# Swaps in a minibinder against a Halomonas four-helix bundle protein

A methionine lay in the middle of the site on this target, a four-helix bundle protein from Halomonas. Around it were small nonpolar side chains, with tyrosines and charged residues toward the edges.

Target sequence: MKACDTQIYAATYKLSSEIVSVARHFPRDLKPGLGFPMIDISMRMVLSVYRANFAREGRAEIIEKLLEDLHVLELAVRLSSDQGNVSREKHGEIIELTDSIGRQAYRWMQDAQRRQAPRNNSGKRHGQNG

Starting binder, 85 residues: MIEKLAKFFIKQLLKLGATKKSIEILKEFIEILKKKGVDPKIIKEYEKSVKILEKRLKKSGAEYDNEFDDKAAKIYAKRGLKVIK

Here is the predicted structure of the unmutated complex.
């Protein structure tokens, strides 16, 4: 198990904890349409990290979905903050987590794409097989 | 780590309530724990918790649909914005 794998798990766990923390304090009117979906997305992201880690094929596609979920979660948190339901400080903490996860996941996806793509041997920095 | 997250989410959803989508996700967590060889007694406990959540969801007569994440993504993609004003 790689060190970067451990880092993205830790960040995703922290994010999940923060999302539950803010969503549980949402007004009742906002929990079904905003708070609960935010929790659901964070749960799905955890599954995606786990599955991508153990995928033998389709890893890049799993990570791509993780990044889509991350983007939707970021939008939901921004909306929550704009409505005054997430403090500016908490919003900033969540952004640091989502930025960290996003960078790690993007690099992970690119690495997975390189490993999945049909190519000649050795890293491609010079040209085509042929 | 997945074990701790599964436990965490189950406890939170038992307190807060669950959606149809969150229940589906919990079932996926449980499948993973089974493959990892987690104690069957713990698996049975988690499966009972999921059944409790399912019964509560049906009893309420309200099925929360997690369409917000889909709608938000489409709205933001359409506008090219990261946030709705």
């Amino acid at each position: 198990m790689k060190a970067c794998d451990t880092q993205i798990y830790a960040a995703t766990y922290k994010l999940s904890s923060e999302i539950v923390s803010v969503a549980r304090h949402f007004p009742r009117d906002l929990k079904p349409g905003l708070g609960f979906p935010m929790i659901d997305i964070s749960m799905r992201m955890v599954l995606s990290v786990y599955r991508a880690n153990f995928a033998r094929e389709g890893r890049a596609e799993i990570i791509e979905k993780l990044l889509e979920d991350l983007h939707v979660l970021e939008l939901a948190v921004r909306l929550s903050s704009d409505q005054g339901n997430v403090s500016r400080e908490k919003h900033g903490e969540i952004i640091e987590l989502t930025d960290s996860i996003g960078r790690q996941a993007y690099r992970w996806m690119q690495d997975a794409q390189r490993r999945q793509a049909p190519r000649n041997n050795s890293g491609k920095r010079h040209g085509q097989n042929g | 780590m997945i074990e701790k997250l599964a436990k965490f989410f189950i406890k939170q959803l038992l307190k807060l309530g669950a959606t149809k989508k969150s229940i589906e996700i919990l079932k996926e967590f449980i499948e993973i724990l089974k493959k990892k060889g987690v104690d069957p007694k713990i698996i049975k406990e988690y499966e009972k918790s999921v059944k409790i959540l399912e019964k509560r969801l049906k009893k309420s007569g309200a099925e929360y649909d997690n369409e917000f994440d889909d709608k938000a993504a489409k709205i933001y993609a359409k506008r090219g914005l990261k946030v709705i004003k």

All structures and effects described here came from computation, and none from experiment.

At the start, the binder's first helix laid L5, F8 and F9 along a stretch that included target Y13, V20 and V46. Its second helix covered target M43 and L47, and its third reached a neighboring surface. Each step made one or two swaps in the parent, meaning the best design so far.

## 1. L81G and K82F

With L81G and K82F, the variant was predicted to be about as effective a binder as the parent. Binder L81 had only grazed target L75, and glycine made no lasting contact. The new F82 rested on target H71, which the lysine had not done. This exchange of contacts in the binder's tail brought no net gain, and the parent stayed.

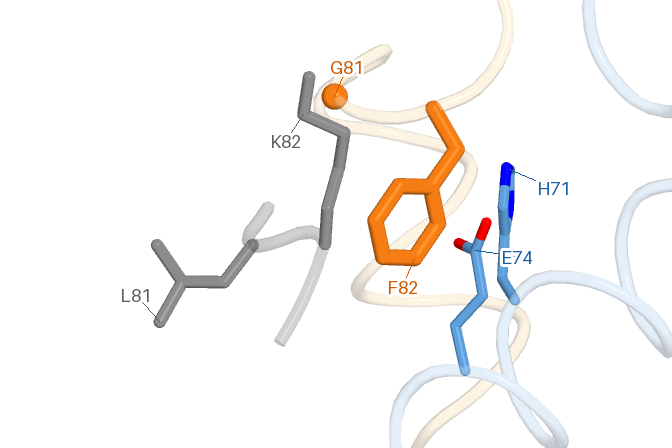
K82F and L81G near target H71 and E74, with the old binder laid onto the new pose; old side chains are gray, new ones orange and target residues blue. Dashes in these pictures mark polar contacts in a single prediction; the discussion ignores those that don't recur across predictions.

## 2. L5F

The prediction for L5F, summed up briefly, was far better. The binder's leucine had packed against target Y13 and V46. Phenylalanine kept both and reached target Y9 and T12, while binder F8 gained target Y13 and S16. The broad ring probably filled this tyrosine-lined patch more completely, outweighing the lost contact between binder F29 and target M43. This variant became the parent.

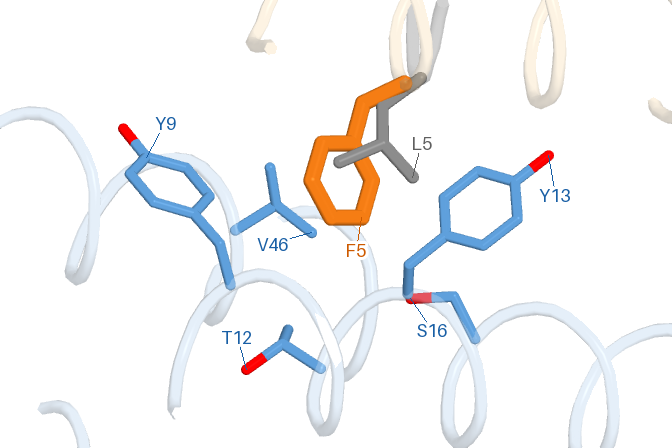
L5F among target Y9, T12, Y13, S16 and V46.

## 3. K4L and S22H

After K4L and S22H, predicted binding deteriorated. Binder L4 only brushed target Y13, where the lysine had packed. H22 kept the serine's contact with target M43, added F36, I39 and D40, and hydrogen-bonded to the F36 backbone. However, the pose shifted and binder T19 lost its hydrogen bond to target D40. The histidine may have needed more room than was available. Neither swap was kept.

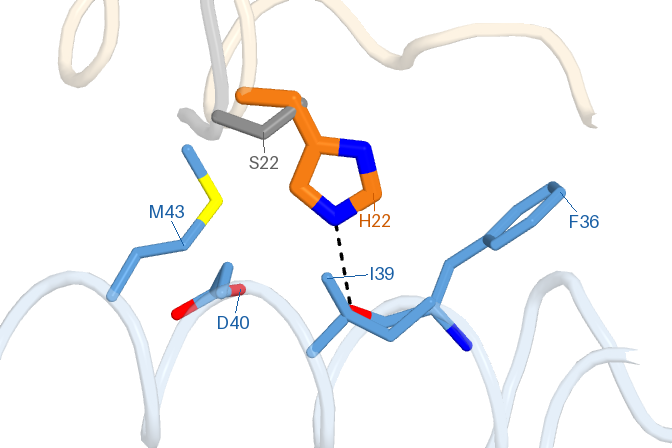
S22H beside target F36, I39, D40 and M43.

## 4. M1Y and L16E

Carrying M1Y and L16E, the binder was expected to bind far worse than the parent. Binder position 1 still touched target Y9, and position 16 still touched target R24, but the glutamate formed no salt bridge there. Binder F5 lost target Y9, and binder D69 lost its salt bridge to target R44. Either swap could have been responsible, and both were dropped.

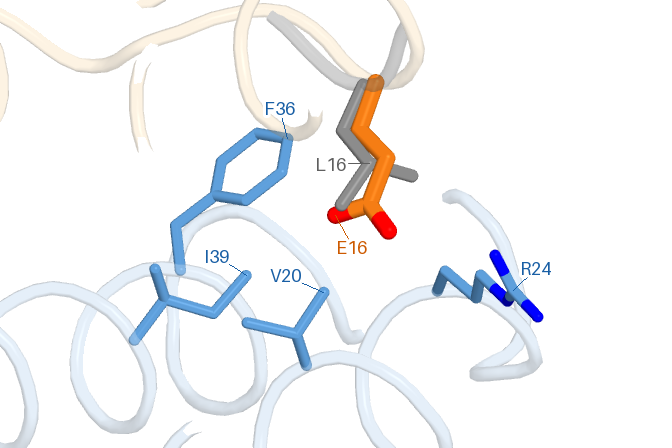
L16E near target V20, R24, F36 and I39.

## 5. F5Y

The short version for F5Y was likely worse binding. The binder's tyrosine retained target Y9, Y13 and V46 but lost T12, and contacts along the second helix rearranged. The added hydroxyl gained no hydrogen bond, so it may have been an awkward polar addition to a snug patch. F5 stayed.

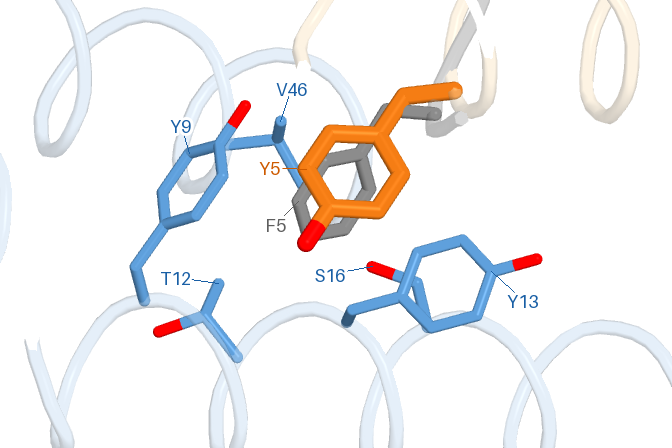
F5Y among target Y9, T12, Y13, S16 and V46.

## 6. I84M

For I84M, computed binding was lower. Neither side chain held a steady contact with the target. Some packing changed elsewhere, including the loss of binder I25 against target R44, but the contacts offered no direct explanation. The parent was retained.

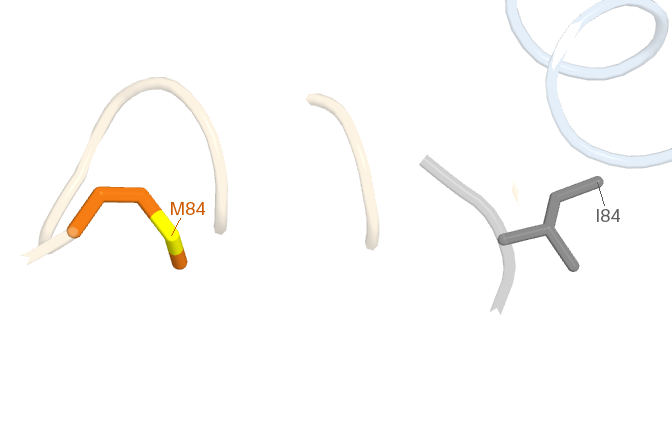
I84M, with the old binder laid onto the new pose and no target residue close enough to draw.

## 7. L26R

As a variant of the parent, L26R was predicted to be a far weaker binder. Binder L26 had packed on target M43, whereas the arginine variant could not be placed reliably. A long, charged side chain probably suited this nonpolar spot poorly, and the swap was discarded.

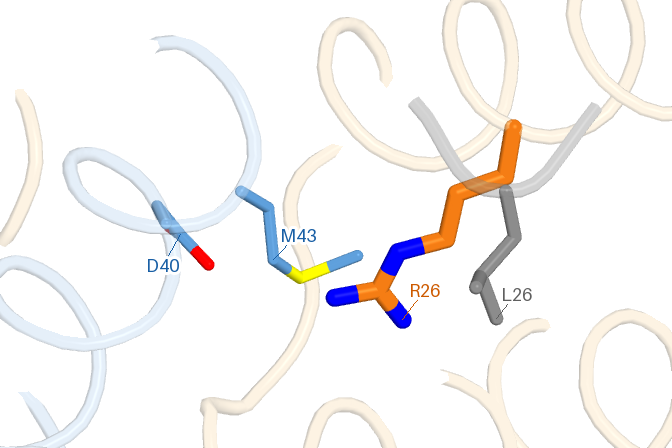
L26R near target D40 and M43, with the variant laid onto the parent's pose.

## 8. F8T

In short, F8T was modelled as far worse. The binder's ring had spanned target Y13, S16, S17 and V20, and with threonine no dependable binding arrangement emerged. A short, partly polar side chain presumably could not cover that stretch of helix. F8 remained.

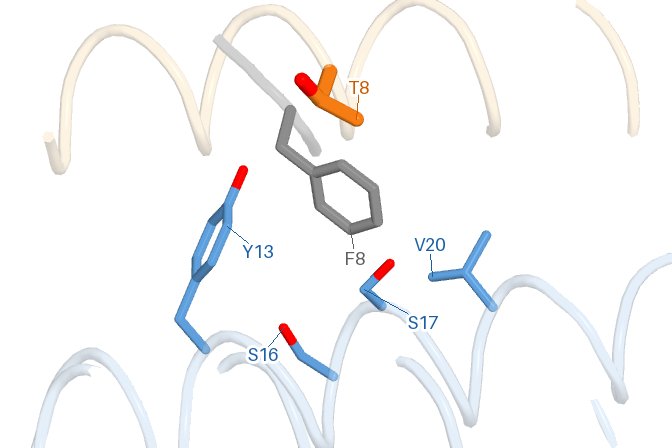
F8T beside target Y13, S16, S17 and V20.

## 9. F9V and K82M

Predicted binding deteriorated sharply after F9V and K82M. Binder F9 had touched target S16, M43 and V46, but valine reached only M43. Binder F5 traded target Y9 and T12 for S16 and M43, as though moving into the vacated space. Binder position 82 lost only a glancing touch on target H71, making F9V the likelier cause. Both were rejected.

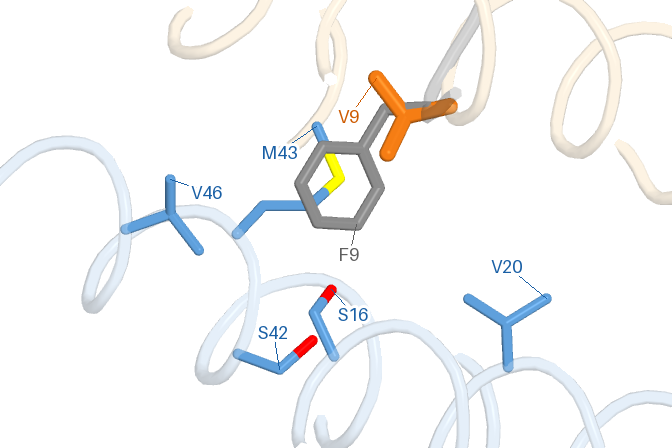
F9V among target S16, V20, S42, M43 and V46.

## 10. F29L and Y76F

With F29L and Y76F, the binder was computed to bind far worse than the parent. Binder F29 had packed on target V46 and L47, and binder Y76 on target V72. The variant had no trustworthy pose, so the loss of a ring could not be separated from the loss of a hydroxyl. Neither swap went forward.

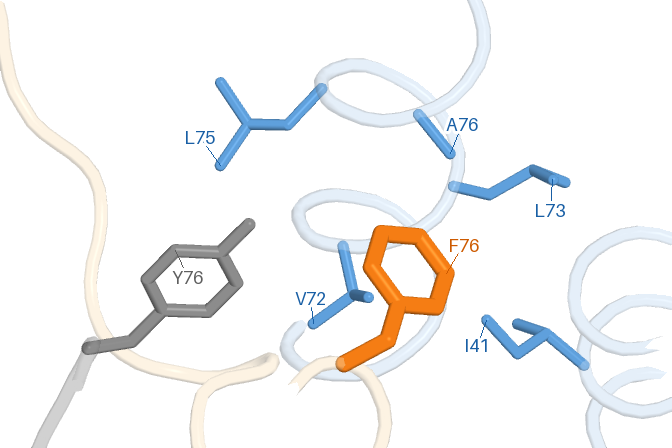
Y76F near target I41, V72, L73, L75 and A76, with the variant laid onto the parent's pose.

## 11. E3L and E24K

For E3L and E24K, the short version was likely better binding. Neither binder position touched the target steadily before or after, so the contacts did not explain the gain. Removing two negative charges might have acted indirectly. Both swaps entered the new parent.

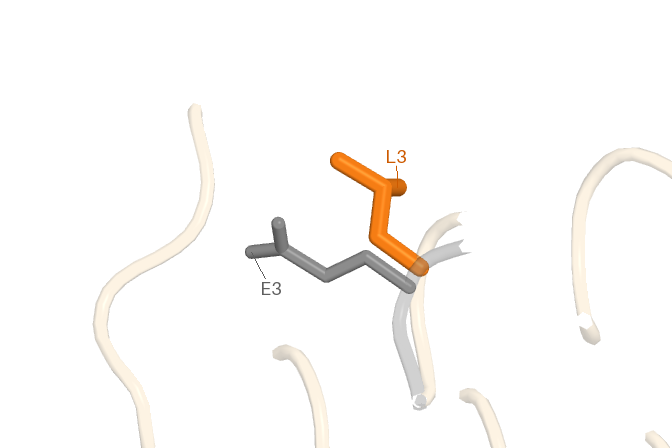
E3L, with no target residue close enough to draw.

## 12. F5L and F8G

For F5L and F8G, expected binding was much lower. The binder's two rings had covered target Y9, T12, Y13, S16, S17, V20 and V46, and without them no convincing pose was found. This agreed with the earlier single swaps at both positions, and glycine may also have loosened the helix. The parent stood.

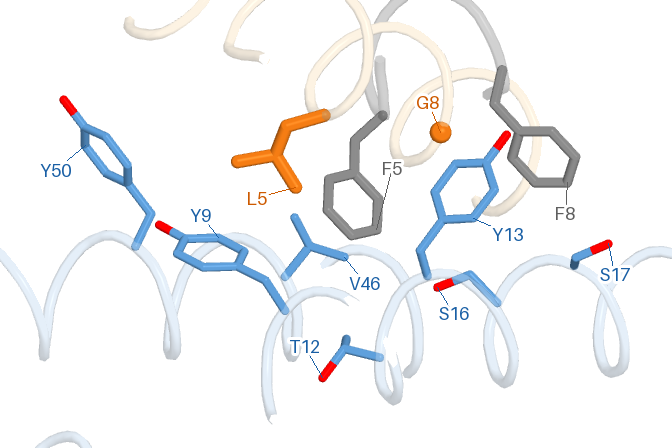
F5L and F8G near target Y9, Y13, S17 and V46, with the variant laid onto the parent's pose.

## 13. F5M and L81I

The variant with F5M and L81I was a weaker binder in the prediction. Binder M5 held target Y13 and V46 but lost Y9 and T12, echoing the starting leucine. Binder I81 merely skimmed target H71. A flexible chain seemed a poor substitute for the ring, although F5M was not tried alone. Both swaps were set aside.

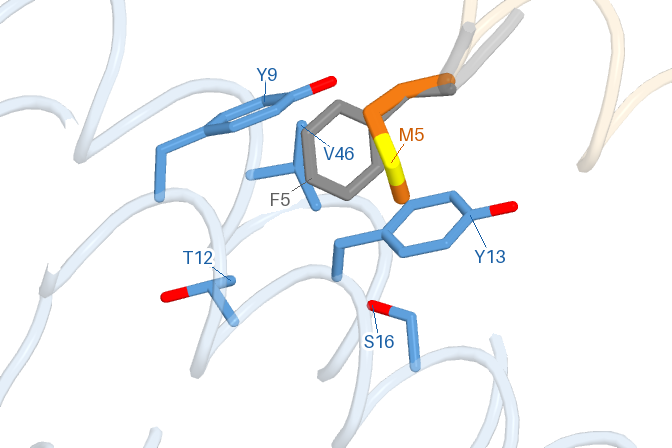
F5M among target Y9, T12, Y13, S16 and V46.

## 14. F68Y

In a word, the prediction for F68Y was neutral. Binder F68 had packed on target V72 and A76, while the tyrosine had no persistent contact. That this cost so little suggested a minor role for that part of the third helix. The parent kept F68.

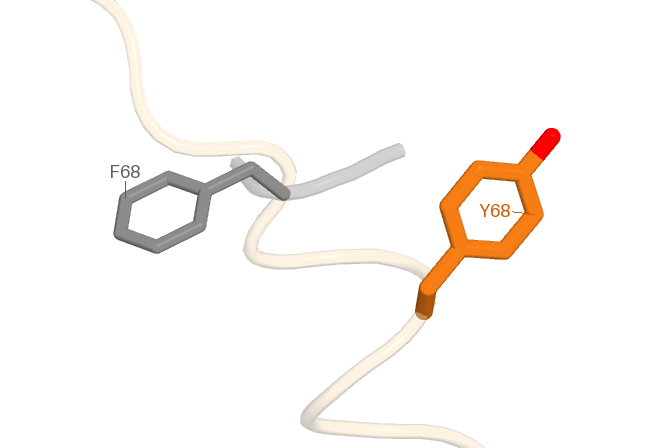
F68Y, with the old binder laid onto the new pose and no target residue close enough to draw.

## 15. K21P and S22M

Modelled binding deteriorated after K21P and S22M. Proline removed a binder charge near the like-charged target R44, but nearly lost contact with target D40. Binder M22 reached beyond target M43 to F36, I39 and D40. As with histidine, wider contact came with no overall benefit. Crowding at position 22 or helix strain from proline could have explained it, and neither swap was kept.

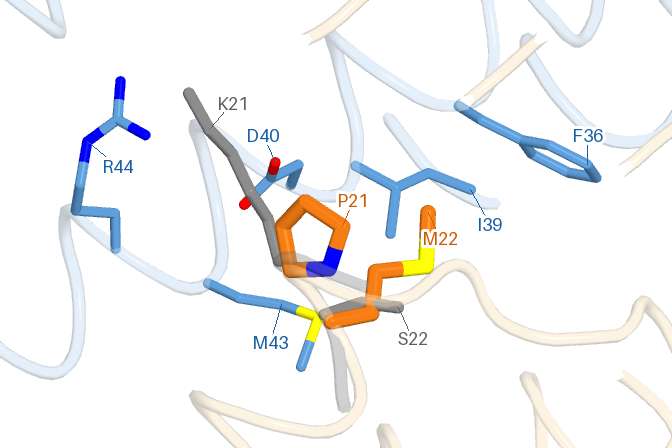
S22M and K21P beside target F36, I39, D40, M43 and R44.

## 16. S22T and E28K

Carrying S22T and E28K, the binder was predicted to bind far worse than the parent. Binder S22 had sat against target M43 and binder E28 against target L47, but the variant's placement was uncertain. Threonine's branch might have crowded the methionine, or the new lysine might have been repelled by nearby target R51. Both were dropped.

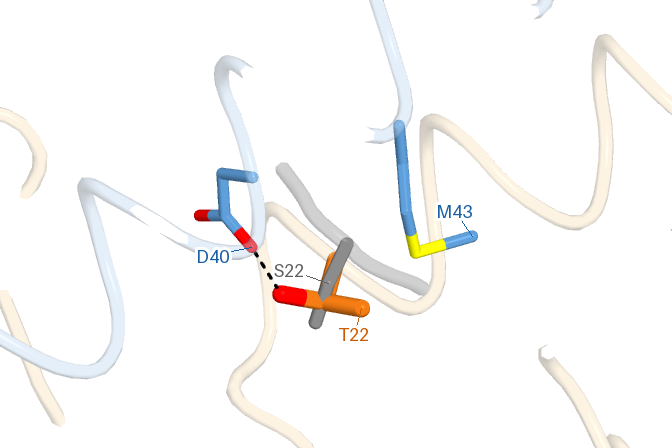
S22T beside target D40 and M43.

## 17. I25Y and L81G

The brief verdict on I25Y and L81G was likely better binding. Binder Y25 kept the isoleucine's contacts with target M43, R44 and L47, added D40, and hydrogen-bonded to R44. The pose shifted, with binder F29 regaining target M43 and binder D69 losing its salt bridge to target R44.

Tyrosine plausibly suited this boundary between nonpolar and charged surface. Binder position 81 had no stable contact either way, which pointed toward I25Y without isolating it. Both swaps passed into the new parent.

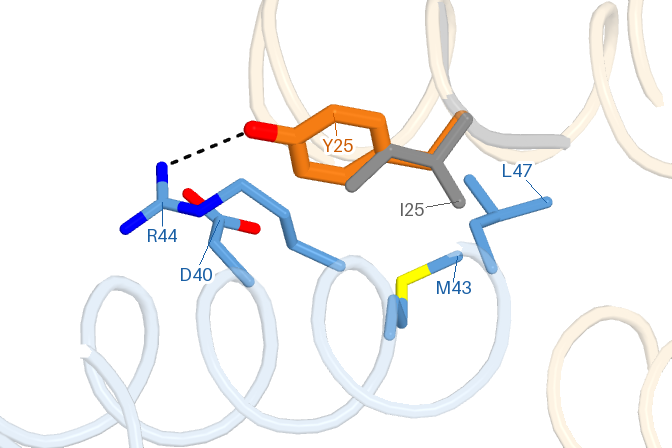
I25Y against target D40, M43, R44 and L47.

## 18. F8I and L16K

For F8I and L16K, predicted binding was lower, and the binder adopted a different pose. Binder position 8 left target Y13, S16, S17 and V20 for G33, while position 16 left target R24 and barely reached Q83. Losing the ring, or bringing lysine near an arginine, could have dislodged the helix. The parent was unchanged.

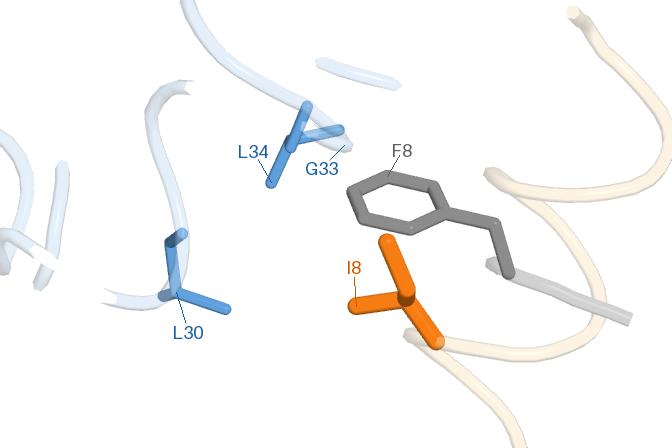
F8I near target L30, G33 and L34, with the old binder laid onto the new pose.

## The final design

The best design came from step 17 and carried E3L, L5F, E24K, I25Y and L81G. It was predicted to bind far better than the start, through a confidently modelled interface centered on its first two helices.

Final sequence: MILKFAKFFIKQLLKLGATKKSIKYLKEFIEILKKKGVDPKIIKEYEKSVKILEKRLKKSGAEYDNEFDDKAAKIYAKRGGKVIK

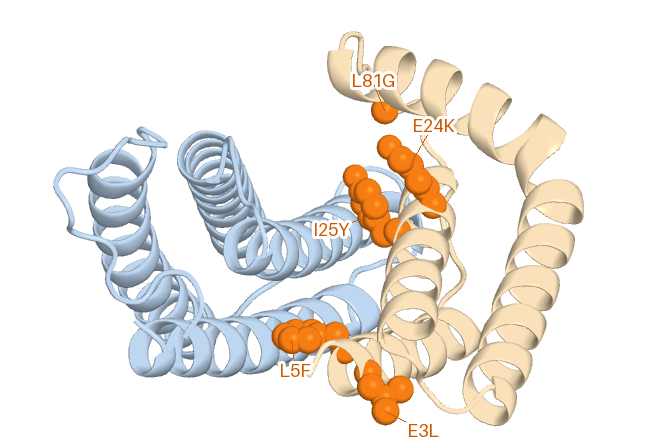
The whole final complex, with the target pale blue, the binder pale orange and side chains that differ from the start shown as orange spheres.

## What this target wants from a binder

The predictions favored phenylalanines at binder positions 5, 8 and 9, covering the target from Y9 and Y13 across to V20, M43 and V46. Position 5 did better with phenylalanine than with leucine or tyrosine, and every variant that shrank position 8 or 9 fared worse.

On the binder's second helix, they favored nonpolar L26 against target M43. Paired swaps gave more tentative support to a small serine at 22, F29 over target V46 and L47, and a tyrosine at 25 that could both pack and hydrogen-bond to target R44. Binder E28 formed a salt bridge with target R51 in the final model.

The changes to avoid, by these predictions, were loss of the aromatic rings, a charge at binder position 26, and probably a charge at 16 or extra bulk at 22. Additional contacts alone did not guarantee better predicted binding, and swaps away from the interface moved it in both directions.